The site on this target, a ribosomal subunit interface protein from the Parcubacteria group, posed a problem of mixed chemistry. A helix carried glutamates, an asparagine and a glutamine among its nonpolar residues, while a neighboring strand and loop offered mostly aliphatic side chains. Burying hydrocarbon is generally favorable, but burying a carboxylate or an amide is costly unless new partners replace the lost water. A binder had to manage both on one small surface.

Target sequence: MRVLIKTTNFSLTPALENLIQEKLVLPVEKLIAKIDEKTNIIFDIELAKTSQRHQKGRIWRAEAQLSLPGRKTPLRAEAVAESLRIAVDETKKEILREIKKYRHKN

The starting binder, a nanobody (VHH): QVQLQESGGGLVEAGGSLRLSCLGSGLTSSVFAIGWFRQAPGKEREFVASIGRIVGTTNYADSVKGRFTISRDNAKNTVYLQMSSLKPEDTAVYYCAGGRFGEWYVWGQGTQVTVSS

Modelled complex:
């Protein structure tokens, strides 16, 4: 599985990269391992901070897209939250549900 | 099984350059990063540089910033350490390590780098 990450209005730290790999990338890779053996699957991750001036409410956005065989469009999940950790965790929950639906239908 | 193999060590004069290579085999998704460490005789192993496997986030020890460059070739499962402006103080056994930033759990056997004055 090839993973692409884009960030907007903040920089990844080593701690944040560990978080993303552990909480989002690894769970997805485990669910698609058998499919990935025959296909070069692409997993696109986009992370954003809405504005450095807006520090209250839900200023963090995470989006994940997973390109799978037999689909014209990627599976997609996104979340907005008060922290990057929460946004990533909610995005993970949604993309895992979408992968499970895909696996049941195929 | 994850295995790391260093190469490119040797004897070099002060002010010279050397490129170390770390070849990974059996790398799993549980290996998030590759790092270089070094250990001089009688000293503790110290961090030199690291690179993320996915984003490619790089980190350097202050003692090597501006002189050393870490890079990767994911197609070859290889991480490089380009060392420039070498000093006698850089003399050590250099180790490649795999794991996550701050938590390293697979190690190569090491390659000797000797910088003569």

Residues are numbered sequentially along each chain, not by an antibody convention. All structures and effects on binding were computed, so they are plausible estimates rather than measurements. Each variant was made from, and compared with, the working design, meaning the best one up to that point.

## Variant 1: F101R

The CDR3 substitution F101R was predicted to impair binding. The phenylalanine had rested against target P14, E17 and N18, with a backbone hydrogen bond to N18. Arginine might seem a natural partner for the glutamate, but this variant could not be placed reliably on the target. In this setting, the charge apparently did not make up for the lost ring. The starting design was kept.

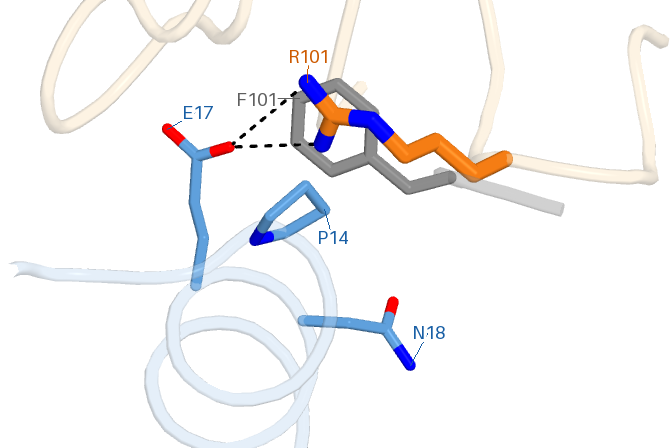
F101R beside target P14, E17 and N18, with the old side chain in gray, the new one in orange and target residues in blue. Dashes in these pictures mark polar contacts in a single prediction; the text follows the consensus of the predictions, so the two can differ.

## Variant 2: F32L, V55K, T57R

Together, F32L, V55K and T57R were expected to give a weaker binder. F32 in CDR1 had covered target N18, Q21 and E22. In CDR2, V55 had touched target I5, L12 and E17, and T57 had hydrogen-bonded to E17. No dependable pose emerged. A lost ring or a charge beside nonpolar residues could each have been responsible, and none of the substitutions was retained.

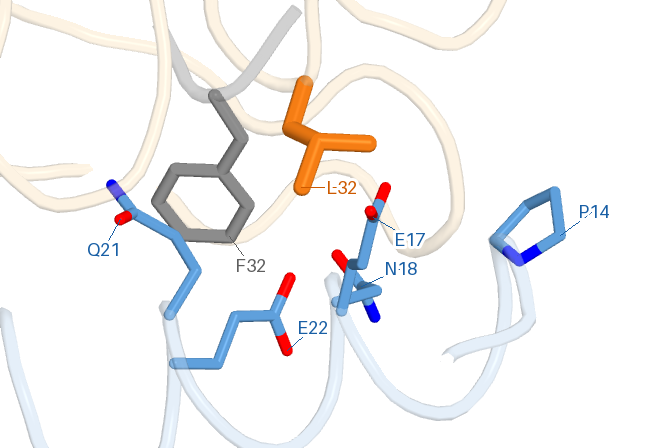
F32L with target P14, E17, N18, Q21 and E22.

## Variant 3: V55A, N59Y

With V55A and N59Y in CDR2, the modelled interface improved. Alanine kept the valine's contact with target I5 but gave up L12 and E17, including a backbone hydrogen bond to the glutamate. Where N59 had only grazed target P14, tyrosine packed against it. Aromatic faces suit proline rings, which may explain the gain, although neither substitution was tested alone. This variant became the working design.

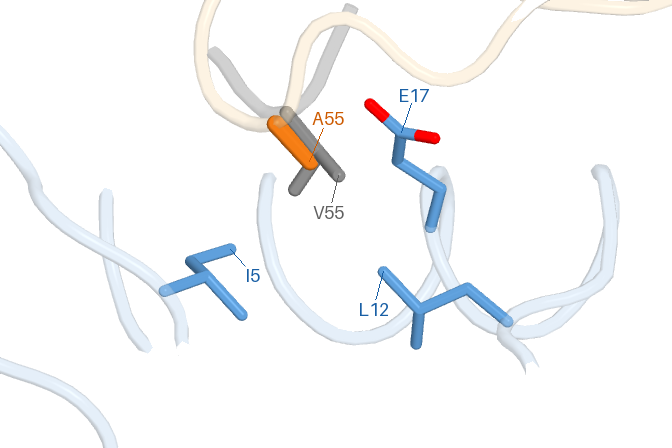
V55A with target I5, L12 and E17.

## Variant 4: F32I

On its own, F32I was predicted to be harmful. In the working design, F32 lay along the target helix over N18, Q21, E22 and L26, whereas the isoleucine variant had no well-defined placement. Both residues are nonpolar, so shape probably mattered: a short, branched side chain cannot span a helix face as a flat ring can. F32 stayed.

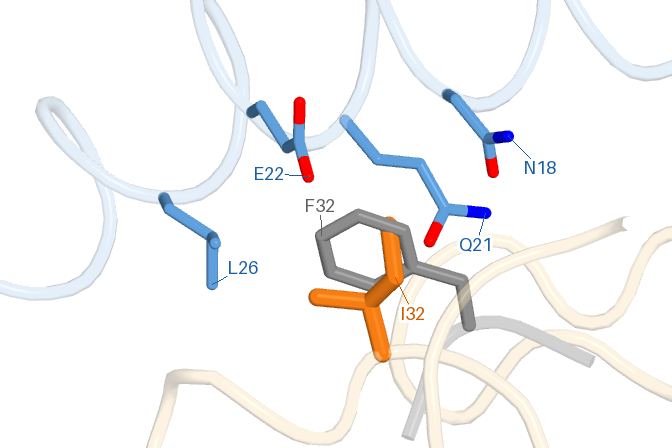
F32I with target N18, Q21, E22 and L26.

## Variant 5: F32W, G52I, I54T

The combination of F32W, G52I and I54T was far inferior by the score. Binder I54 had reached from CDR2 to target V3 and I5 on the strand and Q21 on the helix, while G52 had just brushed target E17. The new pose was uncertain. Threonine may have weakened the nonpolar contact, or the added bulk at 32 and 52 may have crowded the helix. The variant was dropped.

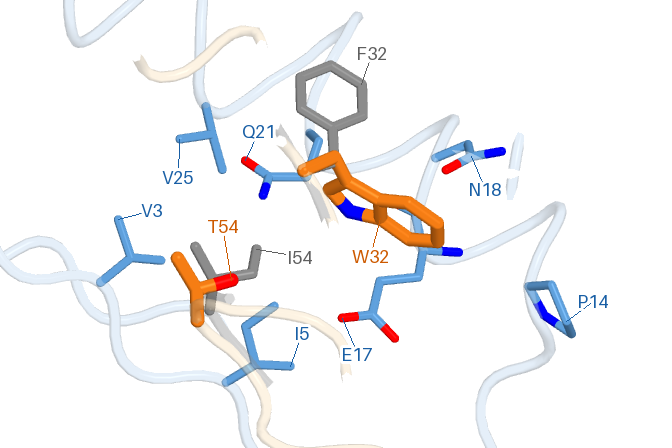
F32W and I54T, laid onto the earlier design's pose, with target V3, I5, P14, E17, N18, Q21 and V25.

## Variant 6: R100K

R100K in CDR3 was predicted to be harmless, with no clear gain. Like arginine, lysine leaned on target N18 and formed a salt bridge with target E22, although binder F32 lost its contact with N18. A positive charge on a long, flexible side chain thus seemed more important than the particular charged group. The working design kept R100.

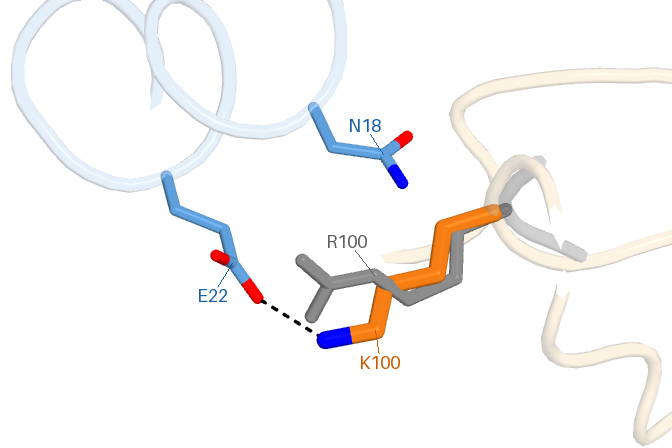
R100K with target N18 and E22.

## Variant 7: G52S, I54V

The modelled interface deteriorated with G52S and I54V. Serine added a side chain where glycine had skimmed target E17, and valine removed a carbon from the residue that met target V3, I5 and Q21. Even these conservative changes left the binding geometry unresolved. Crowding at 52 or shorter reach at 54 was plausible, and both substitutions were discarded.

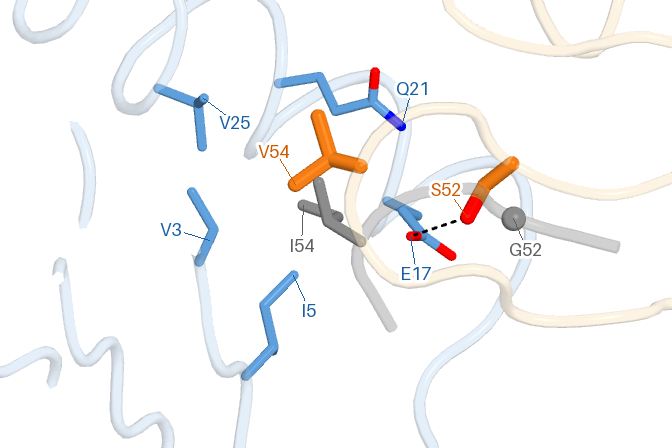
I54V and G52S with target V3, I5, E17, Q21 and V25.

## Variant 8: I54P, T57L, R100Y

A variant carrying I54P, T57L and R100Y was expected to be a much weaker binder. It altered the residue facing target V3 and I5, removed the hydroxyl near target E17, and took away the charge paired with target E22. Proline also restricts a loop's backbone. Without a credible pose, these possible costs could not be separated, and the working design stood.

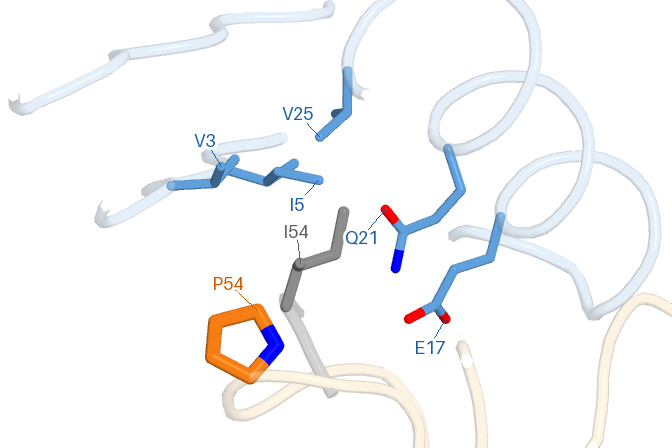
I54P, superimposed on the earlier design's pose, with target V3, I5, E17, Q21 and V25.

## Variant 9: S29K, F32W, F101Y

S29K, F32W and F101Y were jointly predicted to impair binding severely. Binder S29 in CDR1 had hydrogen-bonded to target E29, and the phenylalanines had covered the target helix from P14 to L26. Lysine offered a complementary charge and both rings remained aromatic, yet no convincing complex resulted. Matching chemical class perhaps counted for little if the larger side chains did not fit. Nothing was carried forward.

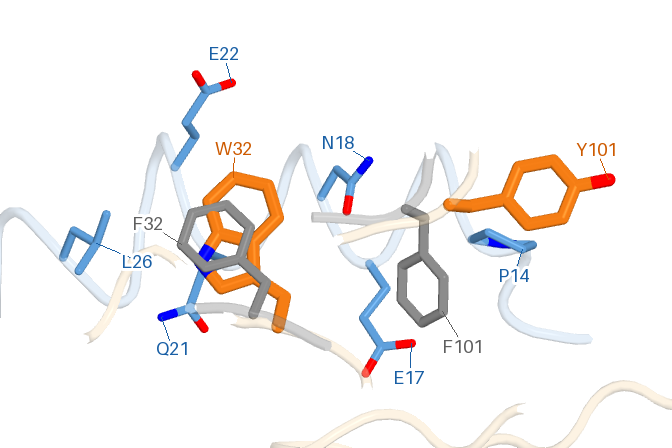
F32W and F101Y with target P14, E17, N18, Q21, E22 and L26.

## Variant 10: I54V, T57K

Pairing I54V with T57K made the modelled interface deteriorate sharply. Valine shortened the side chain directed at target V3 and I5, while lysine replaced a compact hydrogen-bonding partner of target E17. The pose was too doubtful to show a salt bridge. A long lysine can overshoot a nearby carboxylate, but its role here was not isolated. The pair was rejected.

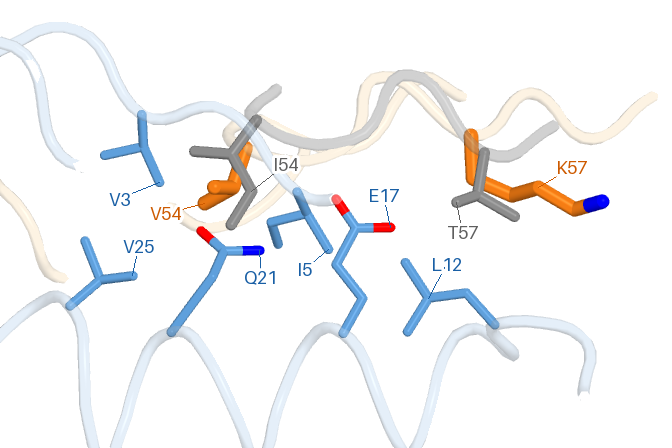
I54V and T57K with target V3, I5, L12, E17, Q21 and V25.

## Variant 11: S29I, I54V

S29I with I54V was predicted to be very harmful. Isoleucine had no hydroxyl to reproduce the serine's hydrogen bond to target E29, and valine again offered less reach toward the target strand. Weakening CDR1 and CDR2 at once may explain why the nanobody found no settled position. The working design was unchanged.

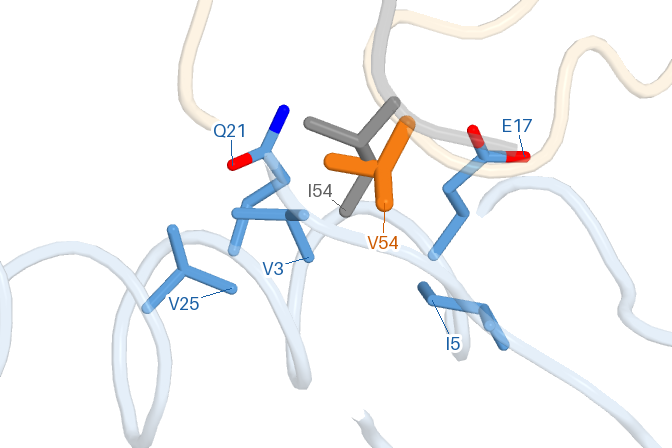
I54V, laid onto the earlier design's pose, with target V3, I5, E17, Q21 and V25.

## Variant 12: F32S, I54V, G56K

The variant with F32S, I54V and G56K was markedly inferior by the score. Serine removed the ring that had spanned target N18, Q21, E22 and L26, and valine trimmed the side chain facing the strand. Binder G56 had made no consistent contact, though glycine can matter for loop shape. No trustworthy structure was available to apportion the loss, and the variant was set aside.

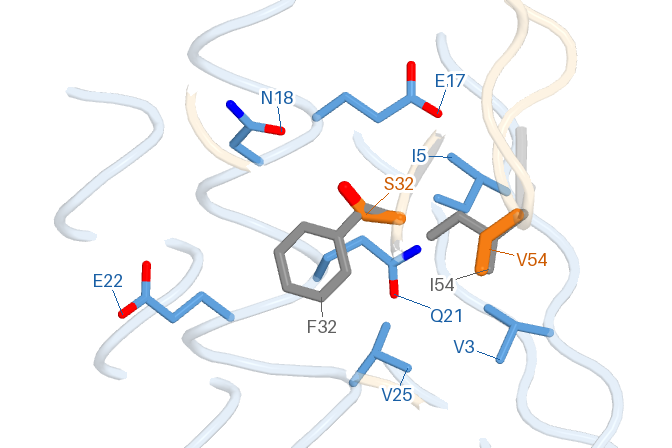
I54V and F32S, overlaid on the earlier design's pose, with target V3, I5, E17, N18, Q21, E22 and V25.

## Variant 13: G52R, I54L, T57H

Changing CDR2 through G52R, I54L and T57H was expected to weaken binding greatly. G52 and T57 had both sat by target E17, where the larger replacements may have lacked room. Leucine kept the size of I54 but branched differently, which could have altered the fit against target V3 and I5. The new contacts could not be established, and the substitutions were not adopted.

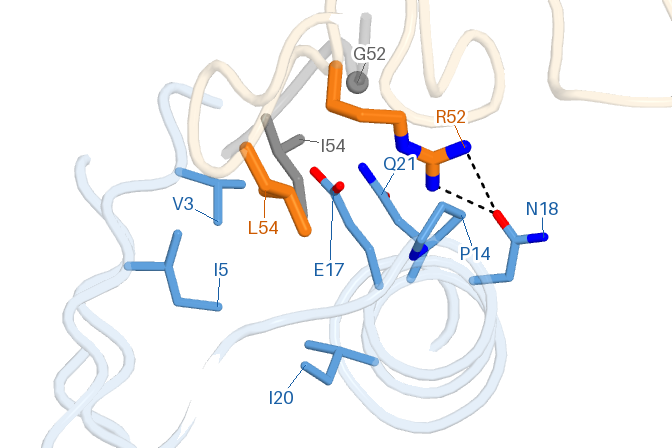
I54L and G52R with target V3, I5, P14, E17, N18, I20 and Q21.

## Variant 14: S29W, R53S, Y59I

With S29W, R53S and Y59I, the modelled interface deteriorated badly. The binder lost the hydroxyl that had engaged target E29 and the ring that had lain on target P14, while R53 had had no stable partner on the target. The first two losses seemed the likelier causes, but the uncertain pose left this open. The working design was retained.

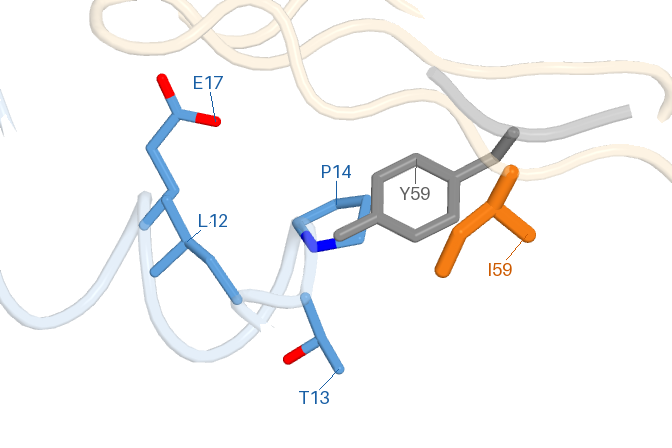
Y59I with target L12, T13, P14 and E17.

## Variant 15: Y59F, F101Q

Y59F together with F101Q was predicted to be harmful. Both original rings had contacted target P14, and F101 had also met target E17 and N18. Position 59 lost only a hydroxyl, whereas position 101 exchanged a broad ring for a flexible, neutral amide. Reduced packing was a reasonable guess, though no reliable pose supported it. Neither substitution was kept.

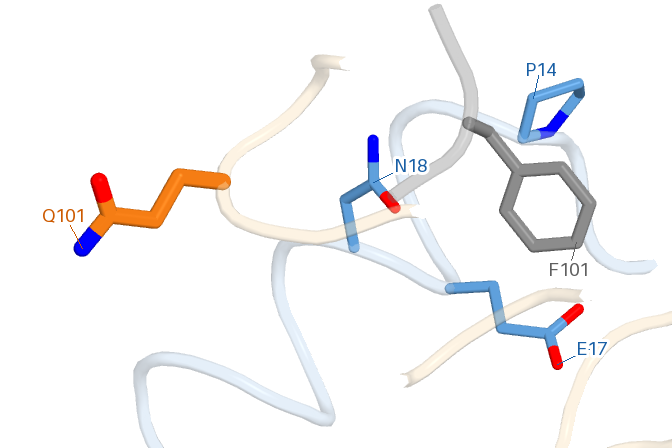
F101Q, laid onto the earlier design's pose, with target P14, E17 and N18.

## Variant 16: T57V

The single substitution T57V was predicted to improve binding. Threonine had offered a hydrogen bond to target E17. Valine, nearly the same shape but with a methyl in place of the hydroxyl, nestled against target L12, T13, P14 and E17 and bonded to E17 through its backbone. Binder R53 and I54 also gained backbone hydrogen bonds to E17, and I54 now packed against it.

The nonpolar side chain apparently let CDR2 settle so that its main chain could satisfy the glutamate. A side-chain hydrogen bond can be dispensable when other donors take over. V57 joined A55 and Y59 in the working design.

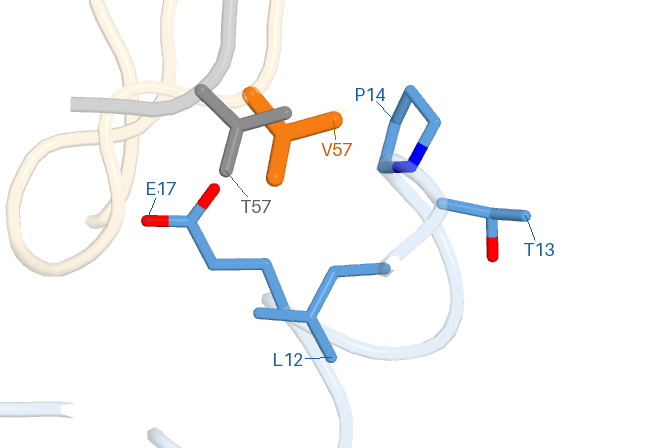
T57V with target L12, T13, P14 and E17.

## Variant 17: I54E, R100N

I54E and R100N were expected to produce a far weaker binder. I54 had been lying against target V3, I5, E17 and Q21, so a glutamate there would probably have faced both hydrocarbon and a like charge. Asparagine could not preserve the salt bridge from R100 to target E22. The variant had no clear binding mode and was abandoned.

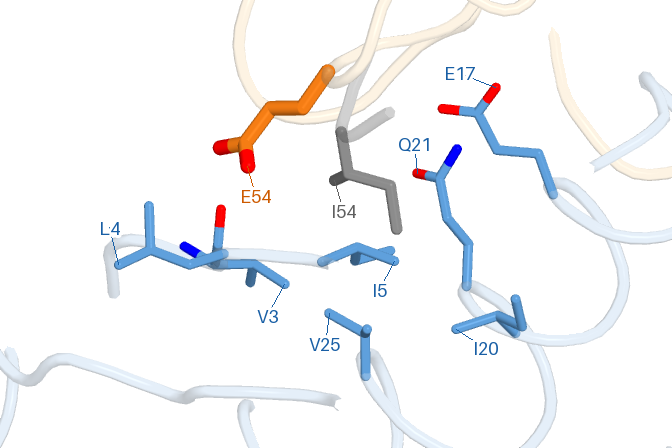
I54E, superimposed on the earlier design's pose, with target V3, L4, I5, E17, I20, Q21 and V25.

## Variant 18: A55I

A55I alone was predicted to be strongly harmful. Alanine had by then been touching target E17 and bonding to it through the backbone. Isoleucine reached target I5, L12 and E17 but lost that bond. Binder R53 and I54 also lost their backbone bonds to E17, and I54 lost contact with target I5. The larger residue seemed to gain its packing by displacing its neighbors, so A55 stayed.

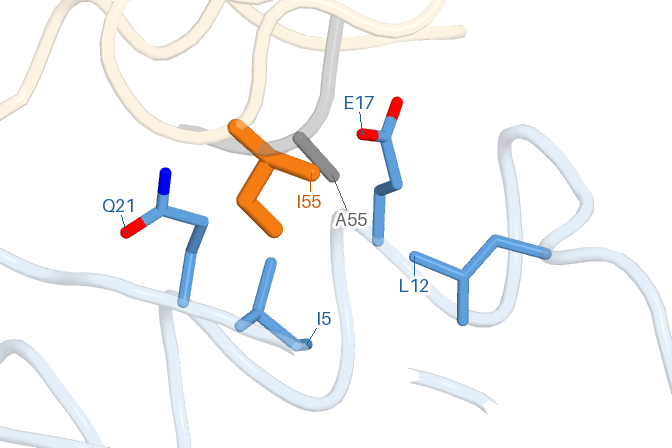
A55I with target I5, L12, E17 and Q21.

## Variant 19: S30H, F101R, G102D

S30H, F101R and G102D were together predicted to be helpful. F101 had contacted target P14 and made a backbone hydrogen bond to N18, whereas R101 lay against both and formed a salt bridge with target E17. Neither S30 nor G102 had held a lasting contact; H30 only brushed target L26, and D102 remained unengaged. Elsewhere, binder I54 reached target I20, and binder G56 and R100 gained backbone bonds to target E17 and N18, respectively. Backbone bonds from binder F32 to target Q21 and from binder R53 to target E17 disappeared.

F101R alone had been unfavorable in the starting design, so the altered CDR2 or the accompanying substitutions may have made the difference. No single substitution could be credited, and all three were carried forward.

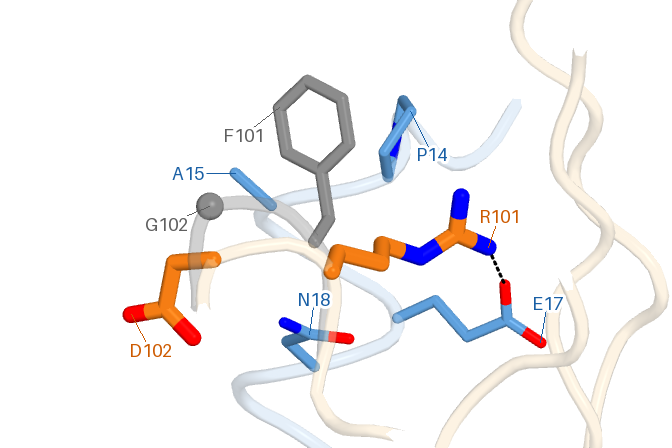
F101R and G102D with target P14, A15, E17 and N18.

## The resulting design

The best design overall carried S30H, A55 in place of valine, T57V, N59Y, F101R and G102D. It was far superior to the start by the score, although its interface was predicted with only moderate confidence.

Its sequence: QVQLQESGGGLVEAGGSLRLSCLGSGLTSHVFAIGWFRQAPGKEREFVASIGRIAGVTYYADSVKGRFTISRDNAKNTVYLQMSSLKPEDTAVYYCAGGRRDEWYVWGQGTQVTVSS

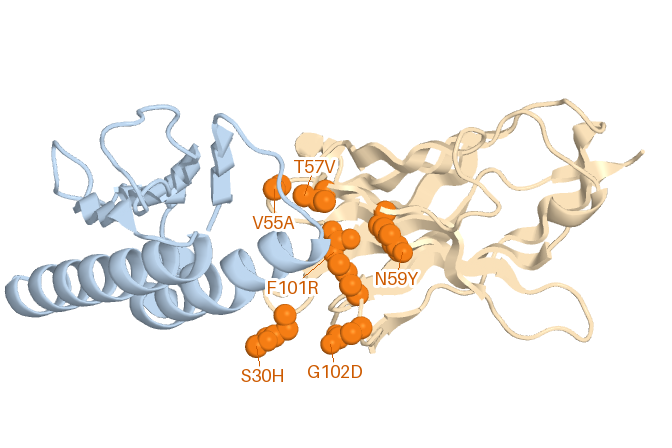
The whole final complex, with the target in pale blue, the binder in pale orange and side chains that differ from the start as orange spheres.

## What the predictions favored

The predictions favored a CDR2 that fitted closely around target E17, with backbone hydrogen bonds from binder positions 54 to 57. Small alanine suited 55, and compact, nonpolar valine suited 57. Isoleucine at 54 covered target V3, I5 and I20; every variant replacing it fared worse, though always with other substitutions present.

Along the helix, the preferred binder had phenylalanine at 32 across target N18, Q21, E22 and L26, tyrosine at 59 on target P14, and serine at 29 bonded to target E29. Either arginine or lysine at 100 paired with target E22. Arginine at 101 paired with target E17, but was favored only in the final combination.

The changes to avoid most clearly were isoleucine at 55 or in place of the ring at 32. Combined variants also cautioned against enlarging G52, shortening I54 or making it polar, placing long side chains at 57, and removing the hydroxyl at 29 or the charge at 100. Despite the site's glutamates, added positive charge was usually not rewarded. The predictions favored it where a salt bridge could form while the nonpolar packing stayed intact.